Our target is a STAG domain-containing protein from a tetrapod, possibly just one domain of it: KPAGPNRMNGHHQQNGVENMMLFEVVKMGKSAMQSVVDDWIESYKHDRDIALLDLINFFIQCSGCKGVVTAEMFRHMQNSEIIRKMTEEFDEDSGDYPLTMAGPQWKKFKSSFCEFIGVLVRQCQYSIIYDEYMMDTVISLLTGLSDSQVRAFRHTSTLAGQHFFIYSASI

The site is a largely helical surface, flanked by loops, where hydrophobic side chains lie beside acidic ones. We begin with this nanobody: QVQLVESGGGLVQAGGSLRLSCAASGSISNFLMLGWYRQAPGKQRELVAAILRVGTIVYADSVKGRFTLSRDNAKNTVYLQMNSLKPEDTAVYYCNVAQTRSYWGQGTQVTVSS

Predicted complex (target, then binder):
């Protein structure tokens, strides 16, 4: 597999990594958020597992983790094993990750993150059948991350989960 | 296997326009994301404009309203029309196609003088 054009912080490309797409688009800003969510929902209708894998890796990336959950891992591993592997890829020296980093660009990212999750939850109610598979998959992962020894995983998953859990309780 | 070749970069004065082209060899009809990144000296590469999986087009806030992404499927080519160019748009622009693999062009330099 070819490496990306460079190995600088945040500047590499990996072949076949869809999860980088969501992080990159949310990082762009809020202006396209409705369109991004609509696109994701259509992707989910075509292949649920691929779309969910993108979303899972989005949460992993938002936590500052350098690891990637592969399709093979998603198919064959339980969440506890996946989370353990992602924890091994985590840089313990970092107290900073996208949701807590200082500066205007990262405050903008946090706002875009919350907007993305809010729009996603609302649109799933109206655009695709709100189904148990999606919710079980997402909630199971977020619950596992919220119980992690890694603070970034707990923070990111709790913030995302607030939107999903409130929505789930209203069903 | 997809190969991407960018063209259309160059030197232009502020307020001017350029049209970038990205000619693809191989099919790009089953992409997950197709678009343009840019990287200015000393900065991280950033996504500028993209066509998403089902055809939705998105733009970075800094270029929205000035840049237009389009494609010609018959020519297997992606375009970025850049109007009202600013010195801040100076960068190397890269075409990117994400399918099961991510493919990149070699980049084309855009320089906007004040």
């Amino acid at each position: 597999k070819p490496a990306g054009p460079n190995r600088m912080n945040g500047h590499h490309q990996q072949n076949g990594v869809e999860n980088m797409m969501l992080f990159e688009v949310v990082k762009m800003g809020k202006s396209a958020m409705q369109s991004v969510v609509d696109d994701w929902i259509e992707s989910y209708k075509h292949d649920r597992d691929i779309a969910l894998l993108d979303l899972i890796n989005f949460f992993i990336q938002c936590s500052g983790c350098k690891g990637v959950v592969t399709a093979e891992m998603f198919r064959h591993m339980q969440n506890s094993e996946i989370i353990r592997k992602m924890t091994e890829e985590f840089d313990e020296d970092s107290g900073d990750y996208p949701l807590t980093m200082a500066g205007p660009q990262w405050k903008k990212f946090k706002s875009s993150f919350c907007e993305f999750i809010g729009v996603l939850v609302r649109q799933c109610q109206y655009s695709i059948i709100y189904d148990e598979y999606m919710m079980d998959t997402v909630i199971s992962l977020l619950t596992g991350l919220s119980d992690s020894q890694v603070r970034a995983f707990r923070h990111t998953s709790t913030l995302a989960g607030q939107h999903f859990f409130i929505y789930s309780a209203s069903i | 296997q997809v190969q991407l070749v960018e063209s259309g970069g160059g030197l232009v004065q502020a307020g001017g326009s350029l049209r970038l082209s990205c000619a693809a060899s191989g099919s790009i009809s089953n992409f997950l994301m197709l678009g343009w990144y840019r990287q200015a000296p000393g900065k991280q590469r950033e996504l500028v404009a993209a066509i998403l999986r089902v055809g939705t087009i998105v733009y970075a806030d800094s270029v929205k309203g000035r840049f237009t992404l389009s494609r010609d499927n018959a020519k297997n080519t992606v375009y970025l029309q850049m109007n009202s160019l600013k010195p801040e748009d100076t960068a190397v622009y890269y075409c990117n196609v994400a399918q099961t693999r991510s493919y990149w062009g070699q980049g084309t330099q855009v320089t906007v003088s004040s």

Nothing here was measured in a laboratory; every structure and every effect on binding is a computed prediction. Residues are numbered sequentially along each chain, without an antibody scheme. Each mutant was made from, and compared with, the best design so far, which I'll call the reference.

The first mutant was R53E+R101Y. In the binder's CDR2, R53 formed a salt bridge with target D54, a hydrogen bond to S43 and a backbone hydrogen bond to D39. R101, in CDR3, only grazed target G16. The pair was predicted to diminish binding sharply, and the nanobody could not be placed reliably. Putting an acid near target D54 was a plausible cause, but this mutant could not separate the two mutations.

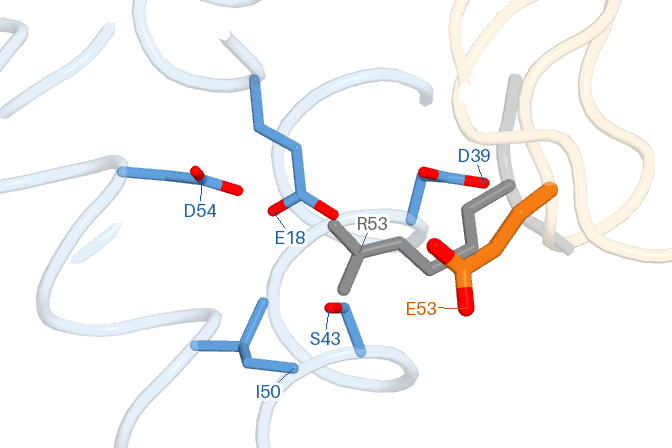
R53E is overlaid on the reference pose, with the old side chain gray, the new one orange, and target residues including D39, S43 and D54 blue. Only one of the repeated predictions is pictured each time, with dashes for its possible hydrogen bonds; the text counts only contacts that most of the models share.

R53S changed only that arginine, the partner of target D39, S43 and D54. By the model, this mutant was far less likely to bind. No dependable pose emerged. Serine is short and neutral, so losing arginine's reach and charge apparently did harm even without added repulsion.

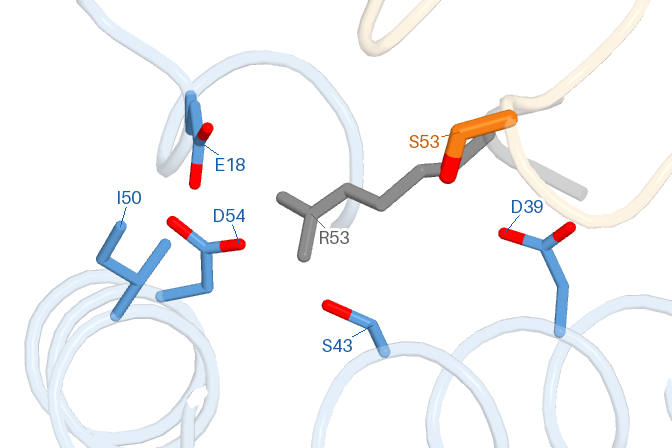
R53S is laid onto the reference pose near target D39, S43 and D54.

Further along CDR2, T56P replaced a threonine that rested against target S35. The mutation was computed to be unfavorable. Its pose was too uncertain to read, but proline restricts the backbone and lacks an amide hydrogen, and either might have disturbed this loop.

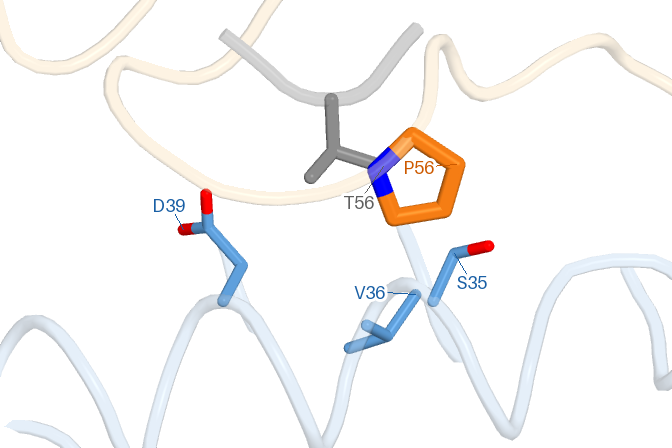
T56P is overlaid on the reference pose beside target S35, V36 and D39.

Next came V54A, also in CDR2. The binder's valine touched target D39 and E42 and hydrogen-bonded to D39 through its backbone. This mutation was predicted to boost binding, and the mutant became the reference. Alanine kept those contacts while the pose shifted. The backbones of binder G55 and T56 now also bonded to D39, and R53 leaned on target I50 instead of S43. The smaller side chain probably let the loop settle around the aspartate.

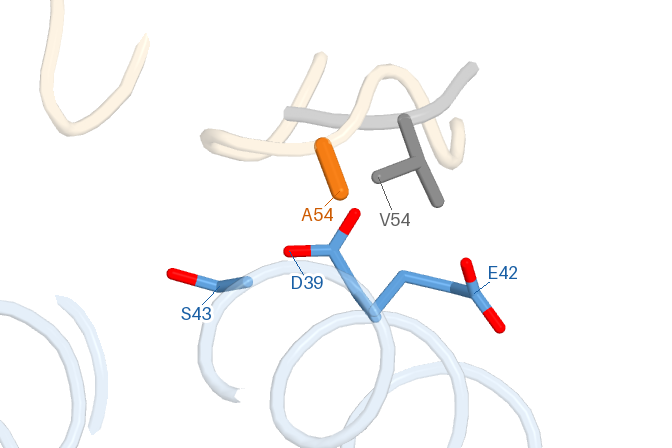
V54A is shown with target D39, E42 and S43.

In CDR3, T100S altered a threonine with no consistent target contact. Predicted binding was essentially unchanged, so the mutation was not kept. In a shifted pose, the serine's backbone bonded to target N19, while binder A60 met target M28 and binder S102 met target E18. Extra contacts, then, did not guarantee a gain.

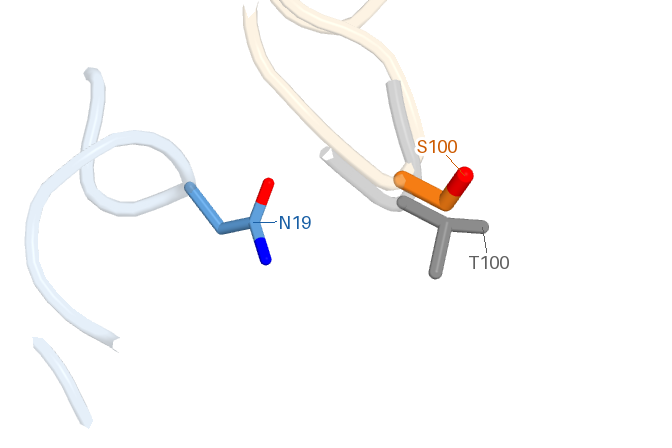
T100S appears beside target N19.

T56S took a methyl group from a threonine that by now touched target S35 and D39, bonding to D39 through both backbone and side chain. It was expected to enhance affinity, and it joined V54A in the reference. Serine preserved the bonds to D39 but no longer rested on S35. Binder V58 reached target V25, while R53 lost target I50 and A54 lost target E42. Serine may have suited this spot by offering, with less bulk, the hydroxyl and amide hydrogen that proline lacked.

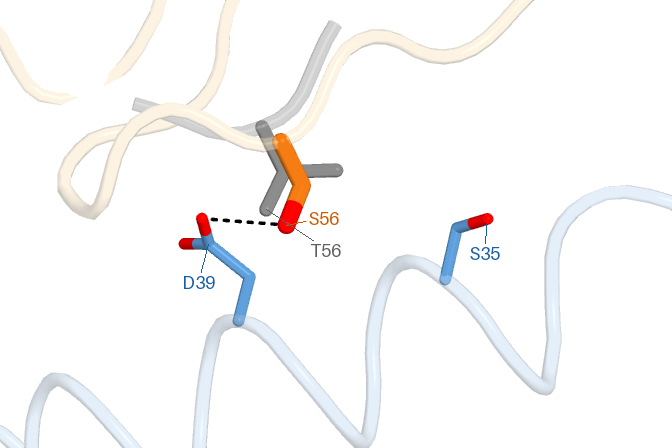
T56S is drawn with target S35 and D39.

R53Q put a long, neutral, polar side chain in place of the arginine, which still paired with target D54 and bonded through its backbone to D39. The computed effect was strongly unfavorable. Glutamine kept the backbone bond but lost the salt bridge. Binder A54 regained target E42, but framework Y37 lost its hydrogen bond to target E24, and V58 left target V25. Polarity alone, it seems, could not replace the charge.

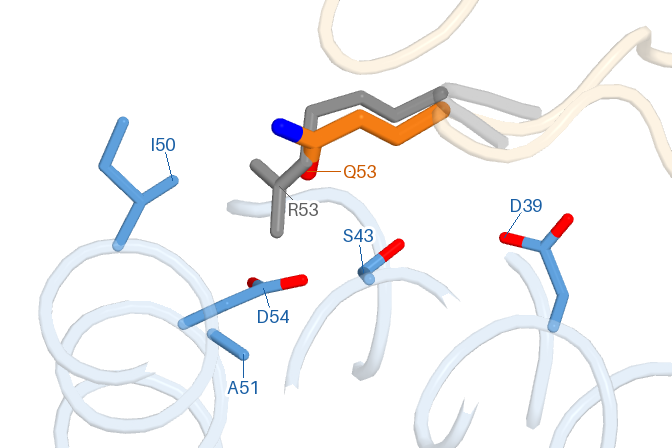
R53Q is shown among target D39, S43, I50, A51 and D54.

L32T+I57N made two peripheral residues more polar. L32, in CDR1, brushed target N19 and M21, and I57, in CDR2, brushed target S35. This mutant was more likely to bind, by the model, and both mutations were carried forward. T32 only skimmed target E18 and M21, as N57 did S35. Elsewhere, framework R45 picked up target P2, and R53 returned to target I50. The local contacts did not explain the gain, and neither mutation can be credited alone.

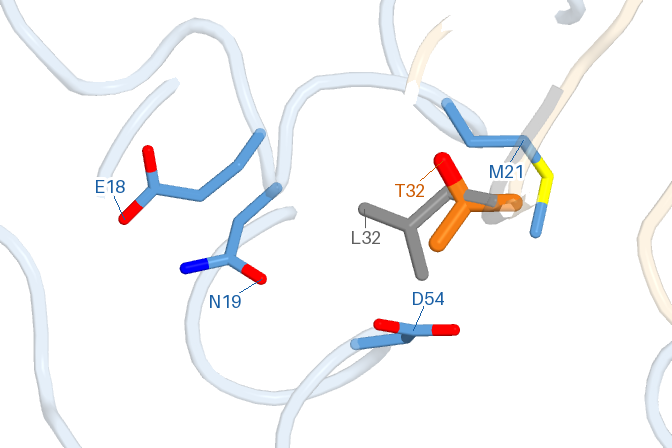
L32T is shown near target E18, N19, M21 and D54.

V58L enlarged a CDR2 valine nestled against target V25, M28, A32 and S35. The change was expected to reduce affinity. Leucine held only V25 and A32, and the pose moved, separating binder R45, L47 and L52 from target P2, E24 and V25, respectively. Though also hydrophobic, leucine was probably the wrong shape for this patch.

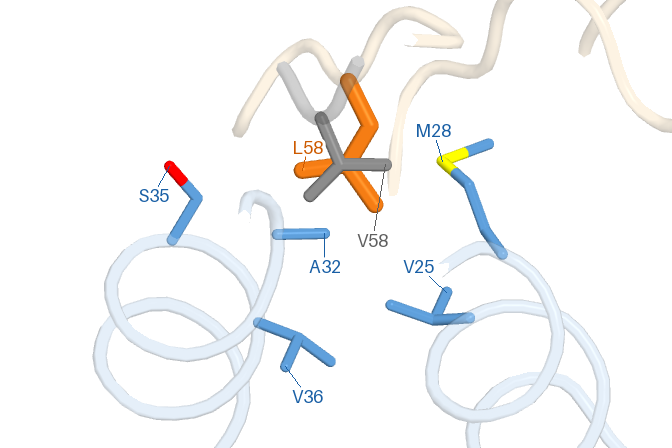
V58L is drawn with target V25, M28, A32, S35 and V36.

R53E was then tried alone, replacing the arginine that contacted target D39, I50 and D54. A large loss of binding was predicted, with no trustworthy pose. The charge reversal was therefore damaging without R101Y, presumably because it exchanged attraction to target D54 for repulsion.

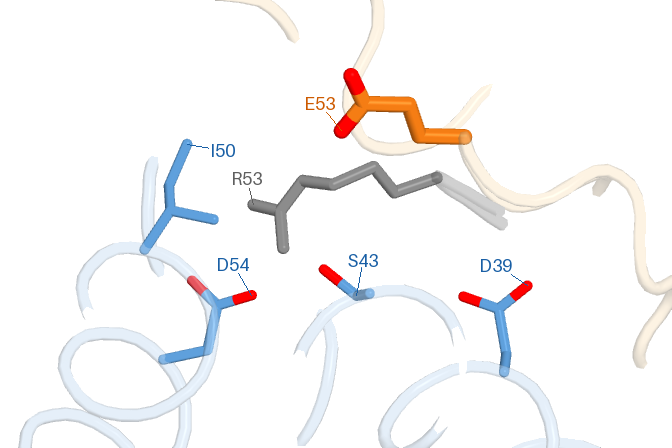
R53E is superimposed on the reference pose with target D39, S43, I50 and D54.

N57W introduced a large aromatic group where the binder's asparagine had only slight contact with target S35. It was computed to be about neutral, and the reference stood. Tryptophan likewise hardly met S35, while R45 lost target P2 and V58 lost S35. This position probably tolerated bulk because it lay at the edge of the interface.

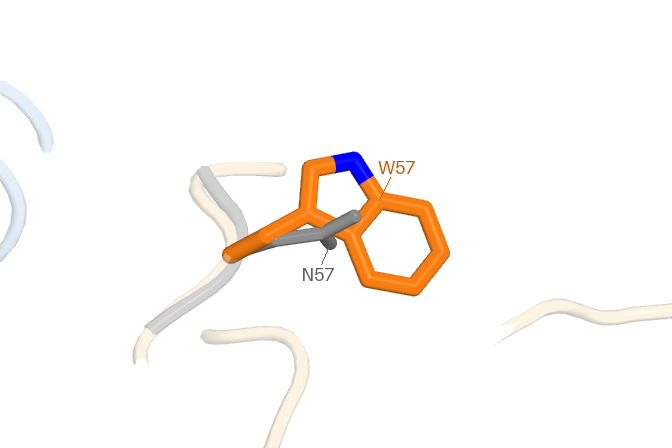
N57W is shown with no target residue close enough to draw.

Back in CDR1, T32H replaced the threonine that lightly touched target E18 and M21. By the model, the mutant was less likely to bind. Histidine did form hydrogen bonds to target N19 and D54, but the pose shifted, and binder R45, L52 and V58 lost target P2, V25 and S35, respectively. The new bonds may have cost more in packing than they returned.

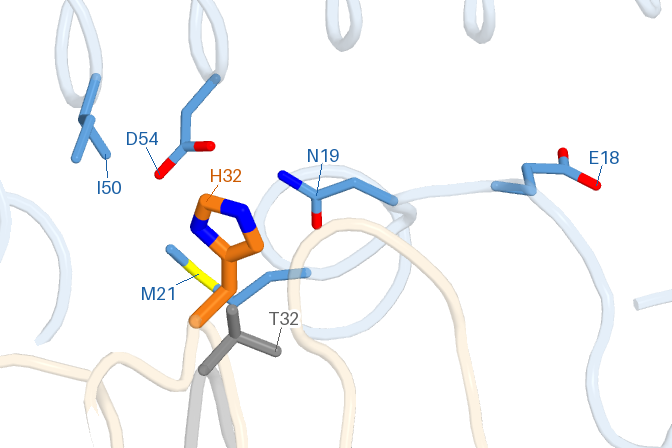
T32H appears with target E18, N19, M21, I50 and D54.

L52K placed a positive charge in CDR2, where leucine lay against target M21, V25, V36 and D39. Affinity was expected to fall steeply. The complex could not be modelled with confidence, so I can only infer that lysine suited the mostly hydrophobic surroundings poorly, despite the nearby aspartate.

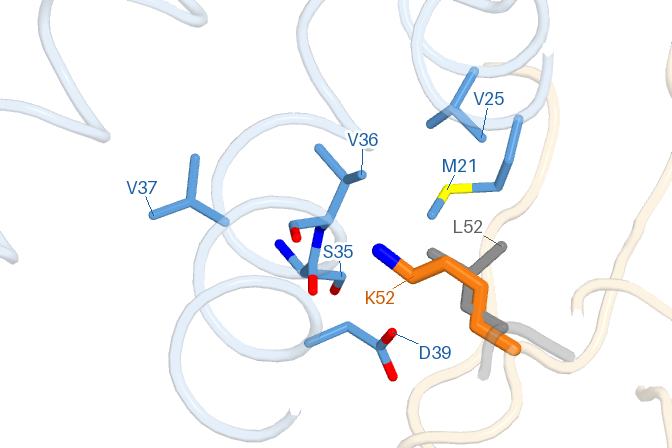
L52K is laid onto the reference pose near target M21, V25, V36 and D39.

S102Y changed a CDR3 serine that sat against target V17. The mutant was about as likely to bind as the reference, by the model, and was not adopted. Tyrosine contacted target E18 instead, V58 gained target V36, and R45 lost target P2. These exchanges may simply have balanced out.

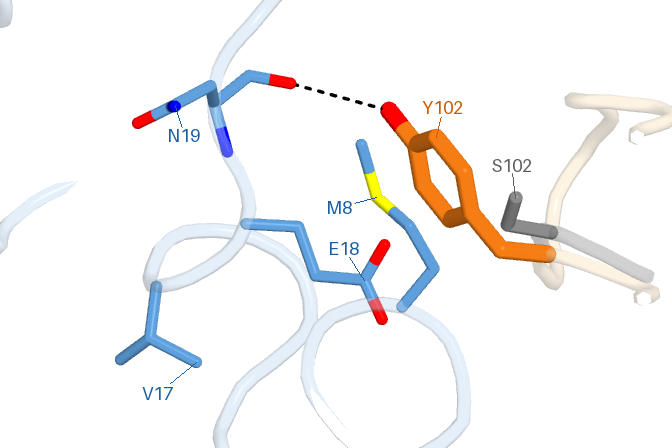
S102Y is shown with target M8, V17, E18 and N19.

R53V substituted a short, hydrophobic side chain for the arginine engaging target D39, I50 and D54. It was predicted to diminish binding. In a shifted pose, valine gave up those partners for target M21. Binder L47 took over target V25 from V58, and R45 lost target P2. The new hydrophobic contacts may explain why the penalty was milder than for the other replacements of R53.

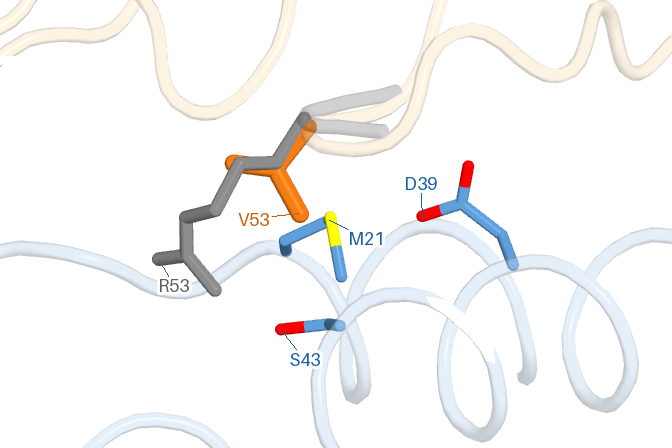
R53V is shown with target M21, D39 and S43, with the earlier binder laid onto the mutant's pose.

The best design overall was thus L32T+V54A+T56S+I57N. By the model, it was far more likely to bind than the starting nanobody, and its interface was predicted with confidence. Here is its sequence: QVQLVESGGGLVQAGGSLRLSCAASGSISNFTMLGWYRQAPGKQRELVAAILRAGSNVYADSVKGRFTLSRDNAKNTVYLQMNSLKPEDTAVYYCNVAQTRSYWGQGTQVTVSS

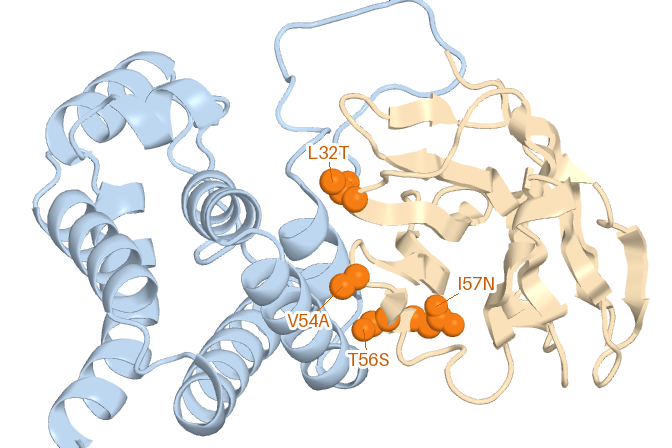
The whole final complex has the target in pale blue, the binder in pale orange, and the side chains that differ from the start as orange spheres.

So what does this target want? The predictions favored an interface carried mainly by CDR2. At binder position 53 they preferred arginine, paired with target D54, over every replacement tried. They favored small residues, A54 and S56, on either side of G55, with this stretch of backbone and the serine hydroxyl bonding to target D39. They also favored well-fitted hydrophobic side chains: leucine at 52 against target M21, V25 and V36, and valine at 58 against target V25, M28 and A32.

The framework added modelled support that no mutation tested, with Y37 and L47 meeting target E24, and D61 pairing with target K108. Binder positions 57, 100 and 102 tolerated the changes tried, while threonine at 32 was favored in combination with asparagine at 57. The predictions argued against removing or reversing the charge at 53, and against lysine at 52, proline at 56, leucine at 58 and histidine at 32. They gave no reward for new peripheral contacts that came at the expense of the central packing.